# Side-chain swaps in an antibody Fv modelled against RusA

Target, crossover junction endodeoxyribonuclease RusA (residues unprefixed): METVRLELPIPPLVNHYWRHITIKGTPRTLISARGRDFRKNVMQIVGDEKKALKIDSRVKVNVVVCPPDRRKRDIDGYLKALLDSLTHAGVWLDDEQVDSIYITRGEVVKGGKAVVEILPMEV

Starting Fv (heavy chain H:, light chain L:, each numbered sequentially): VH: EVQLVESGGGLMRPGGSLKLSCAASGFTFSNNSISWVRQTPEKRLEWVAYINFSGSKKYYADTEKGRFTISRDNAKNTLYLQLSSLKIEDTAMYYCVRPGGSGYSTYYWGQGTSVTVSS VL: DIKMTQSPSSMYASLGERVTFTCKASQDVENDVSWFQQRPGKSPKTLIYRADYLADGVPSRFSGSGSGQDYSLTISSLEYEDMGVYFCLQFEERIRTFGGGTKLELK

Co-folded model of the target and the binder:
Amino acid sequence: METVRLELPIPPLVNHYWRHITIKGTPRTLISARGRDFRKNVMQIVGDEKKALKIDSRVKVNVVVCPPDRRKRDIDGYLKALLDSLTHAGVWLDDEQVDSIYITRGEVVKGGKAVVEILPMEV
Amino acid sequence: EVQLVESGGGLMRPGGSLKLSCAASGFTFSNNSISWVRQTPEKRLEWVAYINFSGSKKYYADTEKGRFTISRDNAKNTLYLQLSSLKIEDTAMYYCVRPGGSGYSTYYWGQGTSVTVSS
Amino acid sequence: DIKMTQSPSSMYASLGERVTFTCKASQDVENDVSWFQQRPGKSPKTLIYRADYLADGVPSRFSGSGSGQDYSLTISSLEYEDMGVYFCLQFEERIRTFGGGTKLELK
Repeated sequence: METVRLELPIPPLVNHYWRHITIKGTPRTLISARGRDFRKNVMQIVGDEKKALKIDSRVKVNVVVCPPDRRKRDIDGYLKALLDSLTHAGVWLDDEQVDSIYITRGEVVKGGKAVVEILPMEV
Repeated sequence: EVQLVESGGGLMRPGGSLKLSCAASGFTFSNNSISWVRQTPEKRLEWVAYINFSGSKKYYADTEKGRFTISRDNAKNTLYLQLSSLKIEDTAMYYCVRPGGSGYSTYYWGQGTSVTVSS
Repeated sequence: DIKMTQSPSSMYASLGERVTFTCKASQDVENDVSWFQQRPGKSPKTLIYRADYLADGVPSRFSGSGSGQDYSLTISSLEYEDMGVYFCLQFEERIRTFGGGTKLELK
């Protein structure tokens, strides 16, 4: 398997990806509007680049997150939206396949971005 | 080199049970999904069952209707298919098949093990 | 399960001829189609993956195309070694399905 590389918009932080609401007394966890927009953007990029590969082997994932401003956020807060959206876009079949995640805060970039590399687990 | 070696086939009566094995070598078995595919005497290919790398996800073709069970033992690098309530239509060459880890690459096939179901 | 309808079921062709096999899916499979060649007594061999990518070691005379529900495999100039049965496969869903196959014979 070749290394798969994607440049994506910056993911929403986990607290902006889900909404926790109550419908008729029952608690619900739903994807937020911001979360739906991010999923849609990821699907478009993955589709345009023909990277809905449905990887079904174990992988490791390297991420560089370049924030849009100097605000400080915990960098692990980007991972839920990122991994969920890649699964939804069909890059791989299930988050269980991801054995290793390496995430680094990059430099500030106008609009923000995330650079993702997906590699096979070593033999 | 990638090697997949099936065993456990034989001649069975309808309603019988049989367990097929596939011994894997030449790759990290526990990193990869693996499947059973059969080829009928009419030369049709049918994807029978799929199991992911950990065994946590299993999927079956509609045609077997809950009669087959796929499993794996990652410590022994072995894939299994339990065939139950065998029918004459289950007569086929059974292959274990490793996809290339994605839709990218060459599928790896074993040599097959023959199952014949006849009255 | 997604049905793959493959045509023709068999064909005869001469050396050097351009031949095309077709496969129609029962729904959009988003280019998740592979093509296989099976020679007599052998296991199938991958020729094309993801509709139009040539597998390693496969001669450049083989090519794939298509989108949505309609896919094809082309041999630009037929050679002796190309005889056999050709199958399409969809992998858009977790359980994959094959086409019925096309037998290619020398005229």

Every structure and binding outcome described here was predicted by computation rather than measured.

## The light-chain rim and the surface from Lys50 to Asp56

The first variant carried L:Glu30Arg, which was expected to enhance affinity. Neither side chain at this CDR-L1 position held a stable contact with the target. Elsewhere, H:Tyr104 left Leu53 to lie against Lys54 and Asp56 and hydrogen-bond to the Lys54 backbone, so the charge reversal may have acted indirectly. This variant became the working design.

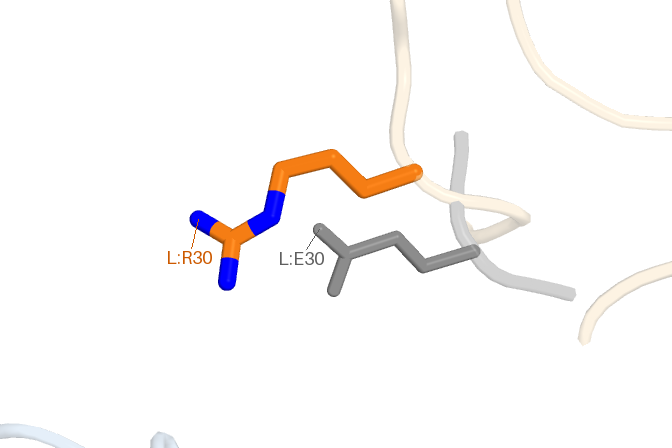
L:Glu30Arg is shown with the old side chain gray and the new one orange; target residues, blue in the close-ups, are too distant to appear here. These views use one predicted model apiece and draw its polar contacts as dashes; a bond that most other predictions lack is treated as absent in the text.

The predicted effect of H:Tyr50Lys was strongly negative. The CDR-H2 tyrosine had only grazed Asp56 and Leu93, yet with lysine the Fv could not be placed reliably on the target. Such light contacts did not explain the loss, although the ring may have supported the surrounding loops. The tyrosine stayed.

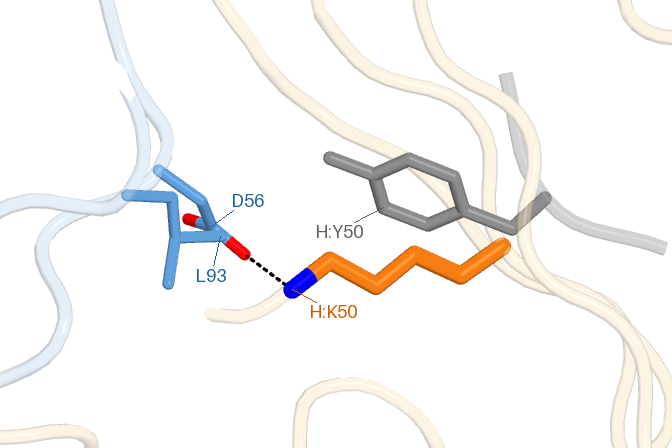
H:Tyr50Lys is shown beside target Asp56 and Leu93.

Together, L:Arg50Ser and L:Phe91Ser were predicted to be severely damaging. L:Arg50 had hydrogen-bonded to the Lys50 backbone and rested against Leu53, while L:Phe91 had brushed Lys54. The variant had no dependable binding arrangement. Small serines probably could not fill the space left by the larger side chains, but neither swap could be blamed alone, and both were dropped.

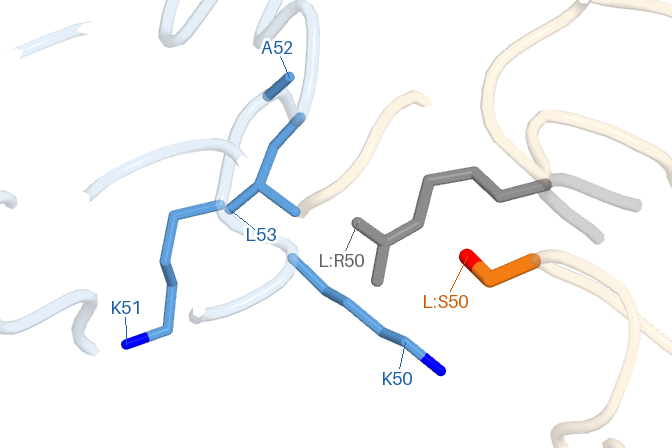
L:Arg50Ser is shown with target Lys50, Lys51, Ala52 and Leu53.

H:Pro99Tyr, in CDR-H3, was predicted to be advantageous. Proline had made marginal contact with Asp56, whereas tyrosine formed a hydrogen bond to the Leu53 backbone, plausibly because of its greater reach and polar tip. H:Tyr104 gained contact with Ile55 but lost its bond to the Lys54 backbone, H:Ser33 shifted its bond from the side chain of Asp56 to its backbone, and H:Ser54 released Glu96. The swap joined L:Glu30Arg in the working design.

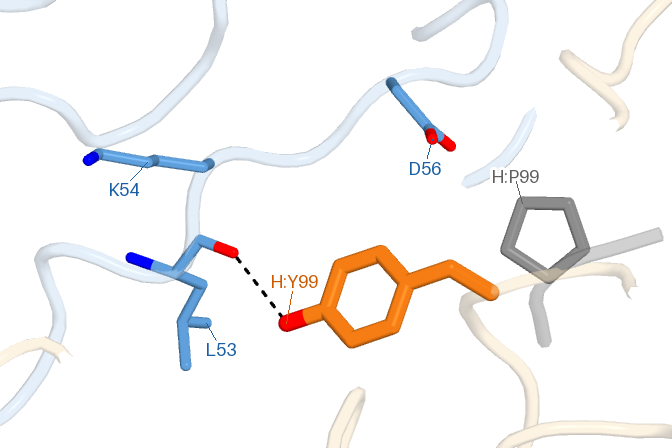
H:Pro99Tyr is shown with target Leu53, Lys54 and Asp56.

## Heavy-chain loops at Asp56, Arg58 and the target's termini

H:Asn31Tyr was expected to reduce affinity. Both residues at this CDR-H1 position lay against Arg58 and shared a main-chain hydrogen bond with it. The ring also reached Met121, and L:Tyr49 met Leu53, but H:Ser56 lost its hydrogen bond to Glu96. The added hydrophobic contact apparently did not repay the cost of accommodating a bulky ring, and asparagine was retained.

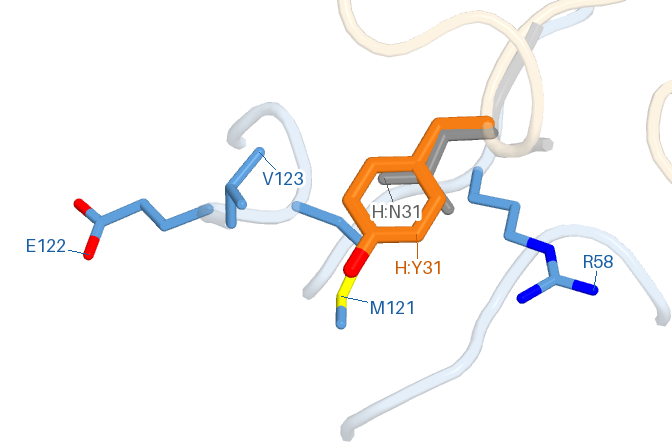
H:Asn31Tyr is shown with target Arg58, Met121, Glu122 and Val123.

For H:Ser33Arg, the predicted effect was strongly negative. Serine had sat against Asp56 and hydrogen-bonded to its backbone, but with arginine no reliable complex emerged. Although arginine can pair with aspartate, this closely fitted site probably lacked room for so long a side chain. The working design was unchanged.

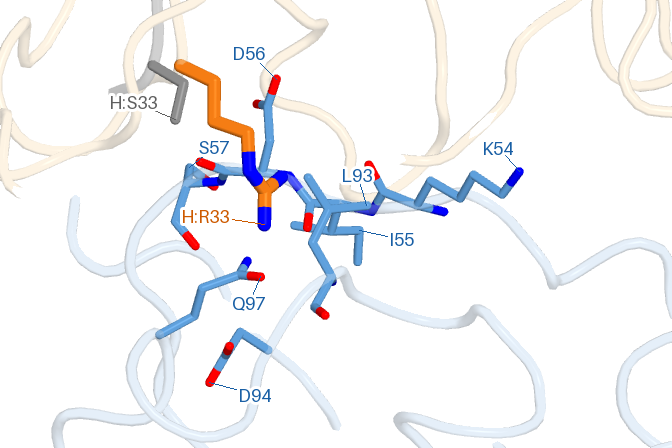
H:Ser33Arg is overlaid on the earlier design's pose, among target residues including Lys54, Asp56, Leu93 and Asp94.

H:Phe53Val was predicted to be damaging. The CDR-H2 phenylalanine had spanned Arg58, Glu96 and Gln97, while valine reached only Arg58. H:Tyr50 settled against Leu93, H:Ser54 regained Glu96 and the H:Ser33 bond returned to the Asp56 side chain, but these shifts did not compensate. A broad ring seemed better suited to covering the long target side chains, and phenylalanine remained.

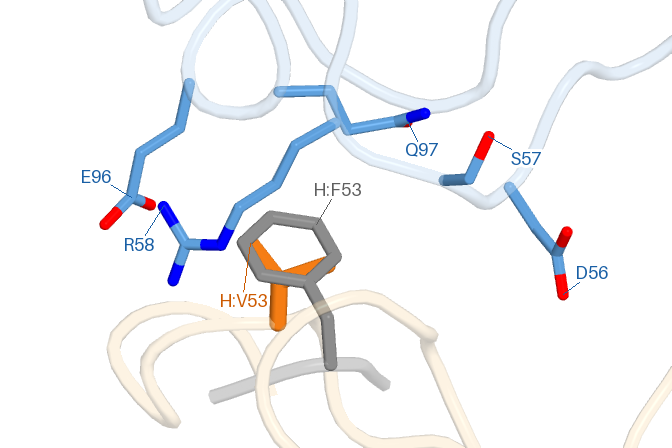
H:Phe53Val is shown with target Asp56, Ser57, Arg58, Glu96 and Gln97.

H:Ser33Thr was predicted to be tolerated, with no clear gain. Threonine stayed against Asp56 and hydrogen-bonded to it through both main chain and side chain, replacing serine's bond to the Asp56 backbone. H:Ser54 bonded to Glu96, H:Asn31 rearranged its bonding to Arg58, and L:Tyr53 lost contact with Lys50. These exchanges appeared to cancel, and the swap was not adopted.

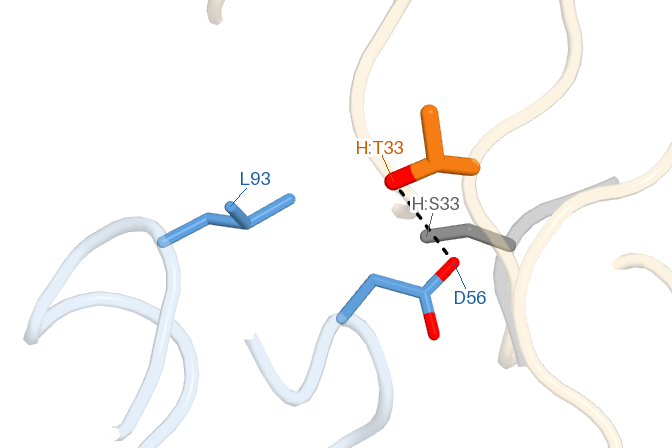
H:Ser33Thr is shown beside target Asp56 and Leu93.

The predicted effect of H:Ser102Asn was neutral. Serine in CDR-H3 had skimmed Glu2, and asparagine skimmed Met1 instead, while L:Tyr53 gained a hydrogen bond to the Gly47 backbone. Either small polar residue seemed to suit this loose contact with the target's N-terminus. The working design kept serine.

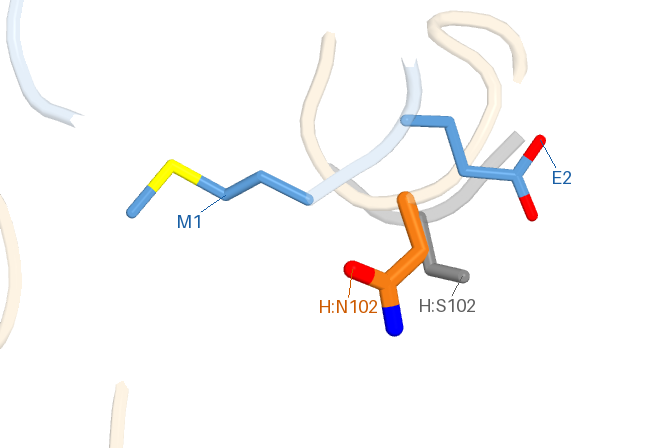
H:Ser102Asn is shown with target Met1 and Glu2.

H:Asn31Ala was expected to leave affinity essentially unchanged. Alanine preserved both the packing and the main-chain hydrogen bond with Arg58, suggesting that the amide was dispensable. At Glu96, a salt bridge from H:Lys57 replaced the hydrogen bond from H:Ser56. The position thus accepted a smaller residue more readily than tyrosine, though alanine was not carried forward.

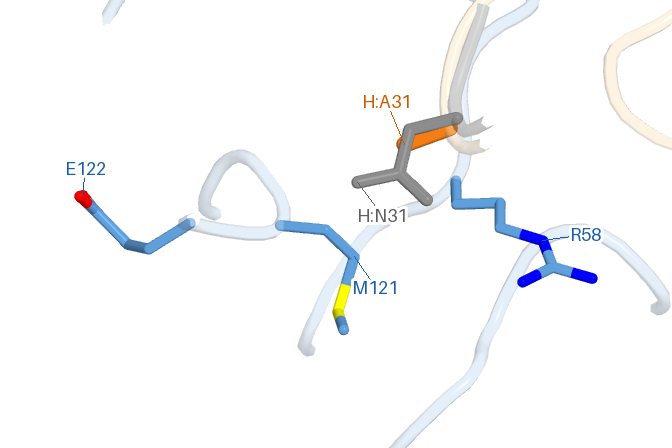
H:Asn31Ala is shown with target Arg58, Met121 and Glu122.

## The acidic sites at Asp56 and Glu96 and the flanking lysines

The combination of H:Ser33Gly and L:Tyr53Phe was expected to enhance affinity. Glycine formed a backbone-to-backbone hydrogen bond with Asp56, H:Tyr50 now pressed against and hydrogen-bonded to that aspartate, and H:Ser54 regained Glu96. In CDR-L2, phenylalanine lay against Lys50 as tyrosine had. Removing the serine side chain may have let Asp56 sit closer, but neither swap was tested alone. Both entered the working design.

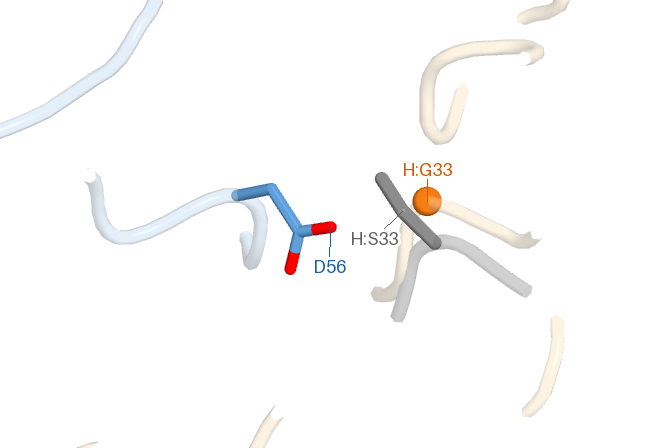
H:Ser33Gly is shown beside target Asp56.

H:Gly33Asn was predicted to be highly damaging. Asparagine kept the main-chain bond to Asp56 and added packing and a side-chain hydrogen bond. H:Tyr99 and L:Arg96 also engaged Asp56, but H:Ser102 lost Glu2 and H:Tyr104 lost Met1. The larger residue may have shifted the Fv, enriching local contacts at the expense of the overall fit. Glycine was retained.

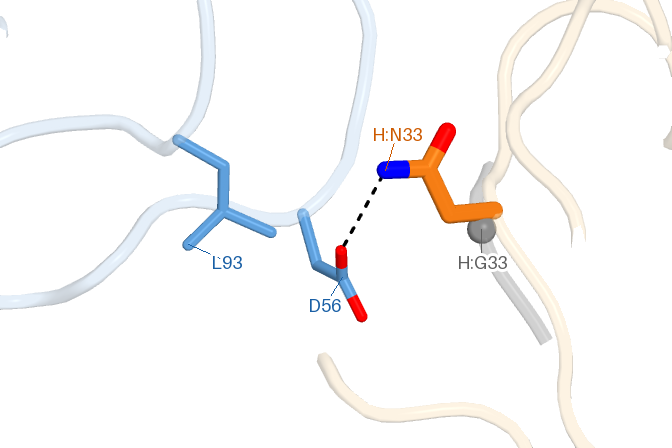
H:Gly33Asn is shown with target Asp56 and Leu93.

Pairing H:Ser54Arg with H:Tyr99Ser was expected to reduce affinity sharply. Arginine replaced the hydrogen bond to Glu96 with a salt bridge and packing, while H:Ser99 lost the bond to the Leu53 backbone and merely grazed Asp56. H:Tyr104 also released Ile55 and Ser57, and H:Ser102 released Glu2. A loosened CDR-H3 was a plausible cause, although the arginine could have contributed. Neither swap was kept.

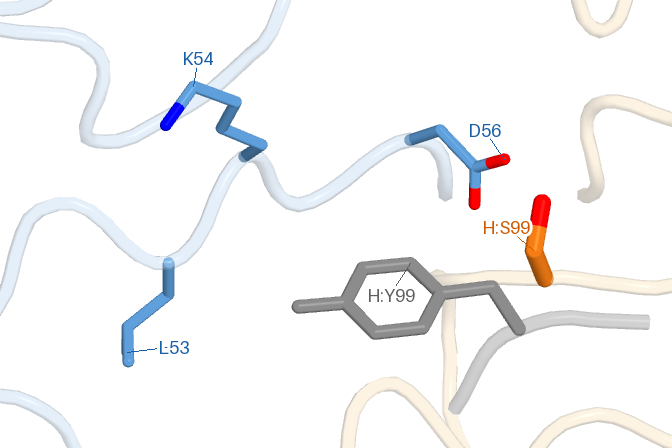
H:Tyr99Ser is shown with target Leu53, Lys54 and Asp56.

For H:Ser56Gly with L:Arg50Asn, the predicted effect was negative. Glycine removed the hydroxyl that had bonded to Glu96, and H:Asn52 lost its bond to that glutamate too. L:Asn50 traded contact with Leu53 for packing against Lys50 and a hydrogen bond to its backbone. CDR-H3 bonds to Glu2 and Ser57 also disappeared. The thinner network around Glu96 may have mattered, but the two swaps could not be separated, and both were discarded.

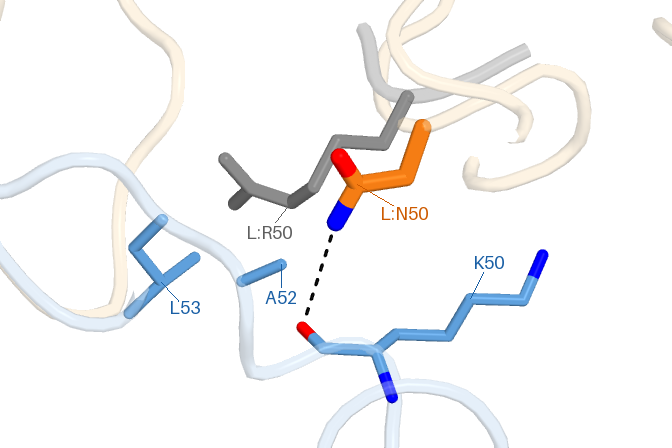
L:Arg50Asn is shown with target Lys50, Ala52 and Leu53.

L:Phe91Tyr, in CDR-L3, was predicted to be damaging. In the working design, phenylalanine by now lay against Lys54 and Leu93. Tyrosine kept the hydrogen bond from its main chain to Lys54 but lost that packing, and H:Ser102 lost its bond to Glu2. The added hydroxyl probably fitted poorly beside the leucine and the aliphatic stem of the lysine. Phenylalanine stayed.

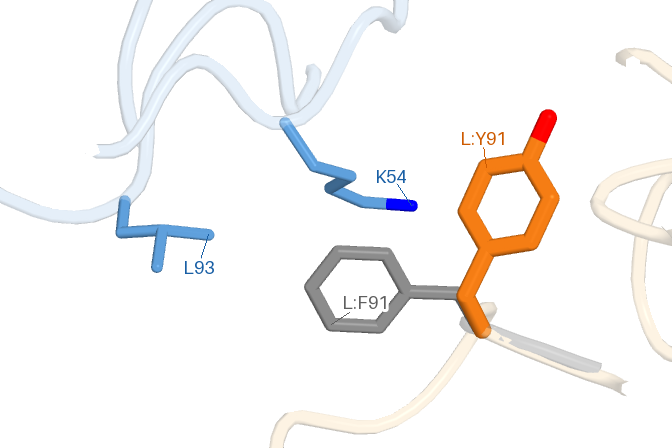
L:Phe91Tyr is shown beside target Lys54 and Leu93.

## The interface as a whole

The best design combined L:Glu30Arg, H:Pro99Tyr, H:Ser33Gly and L:Tyr53Phe. It was predicted to be far better than the starting Fv, and its interface was modelled with confidence.

Final sequence: VH: EVQLVESGGGLMRPGGSLKLSCAASGFTFSNNGISWVRQTPEKRLEWVAYINFSGSKKYYADTEKGRFTISRDNAKNTLYLQLSSLKIEDTAMYYCVRYGGSGYSTYYWGQGTSVTVSS VL: DIKMTQSPSSMYASLGERVTFTCKASQDVRNDVSWFQQRPGKSPKTLIYRADFLADGVPSRFSGSGSGQDYSLTISSLEYEDMGVYFCLQFEERIRTFGGGTKLELK

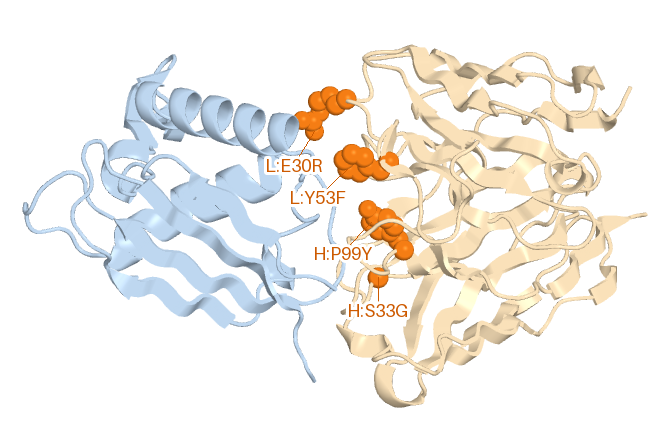
The final complex is shown with the target pale blue, the binder pale orange and side chains that differ from the start as orange spheres.

At Asp56, the predictions favored a very small residue, H:Gly33, alongside the aromatic H:Tyr50. Arg58 was held by H:Asn31, where alanine also served, and by the broad ring of H:Phe53. Glu96 took hydrogen bonds from the short polar H:Asn52, H:Ser54 and H:Ser56, and Asp94 paired with H:Lys57. From Leu53 to Ser57, the favored design used H:Tyr99 and H:Tyr104 to reach the target backbone.

On the light chain, it placed an acid and a nonpolar ring at each of two target lysines: L:Asp52 and L:Phe53 at Lys50, and L:Asp32 and L:Phe91 at Lys54. L:Arg50 covered Leu53. L:Arg30 was preferred to glutamate and ended against Met43, despite the like charge of nearby Lys54.

The predictions disfavored arginine or asparagine at H:33, tyrosine at H:31 or L:91, and loss of the rings at H:50 and H:53. Paired swaps that shortened H:Tyr99, H:Ser56 or L:Arg50 also fared poorly. Overall, they favored close backbone approach and well-fitted aromatic rings over simply adding contacts or opposite charges.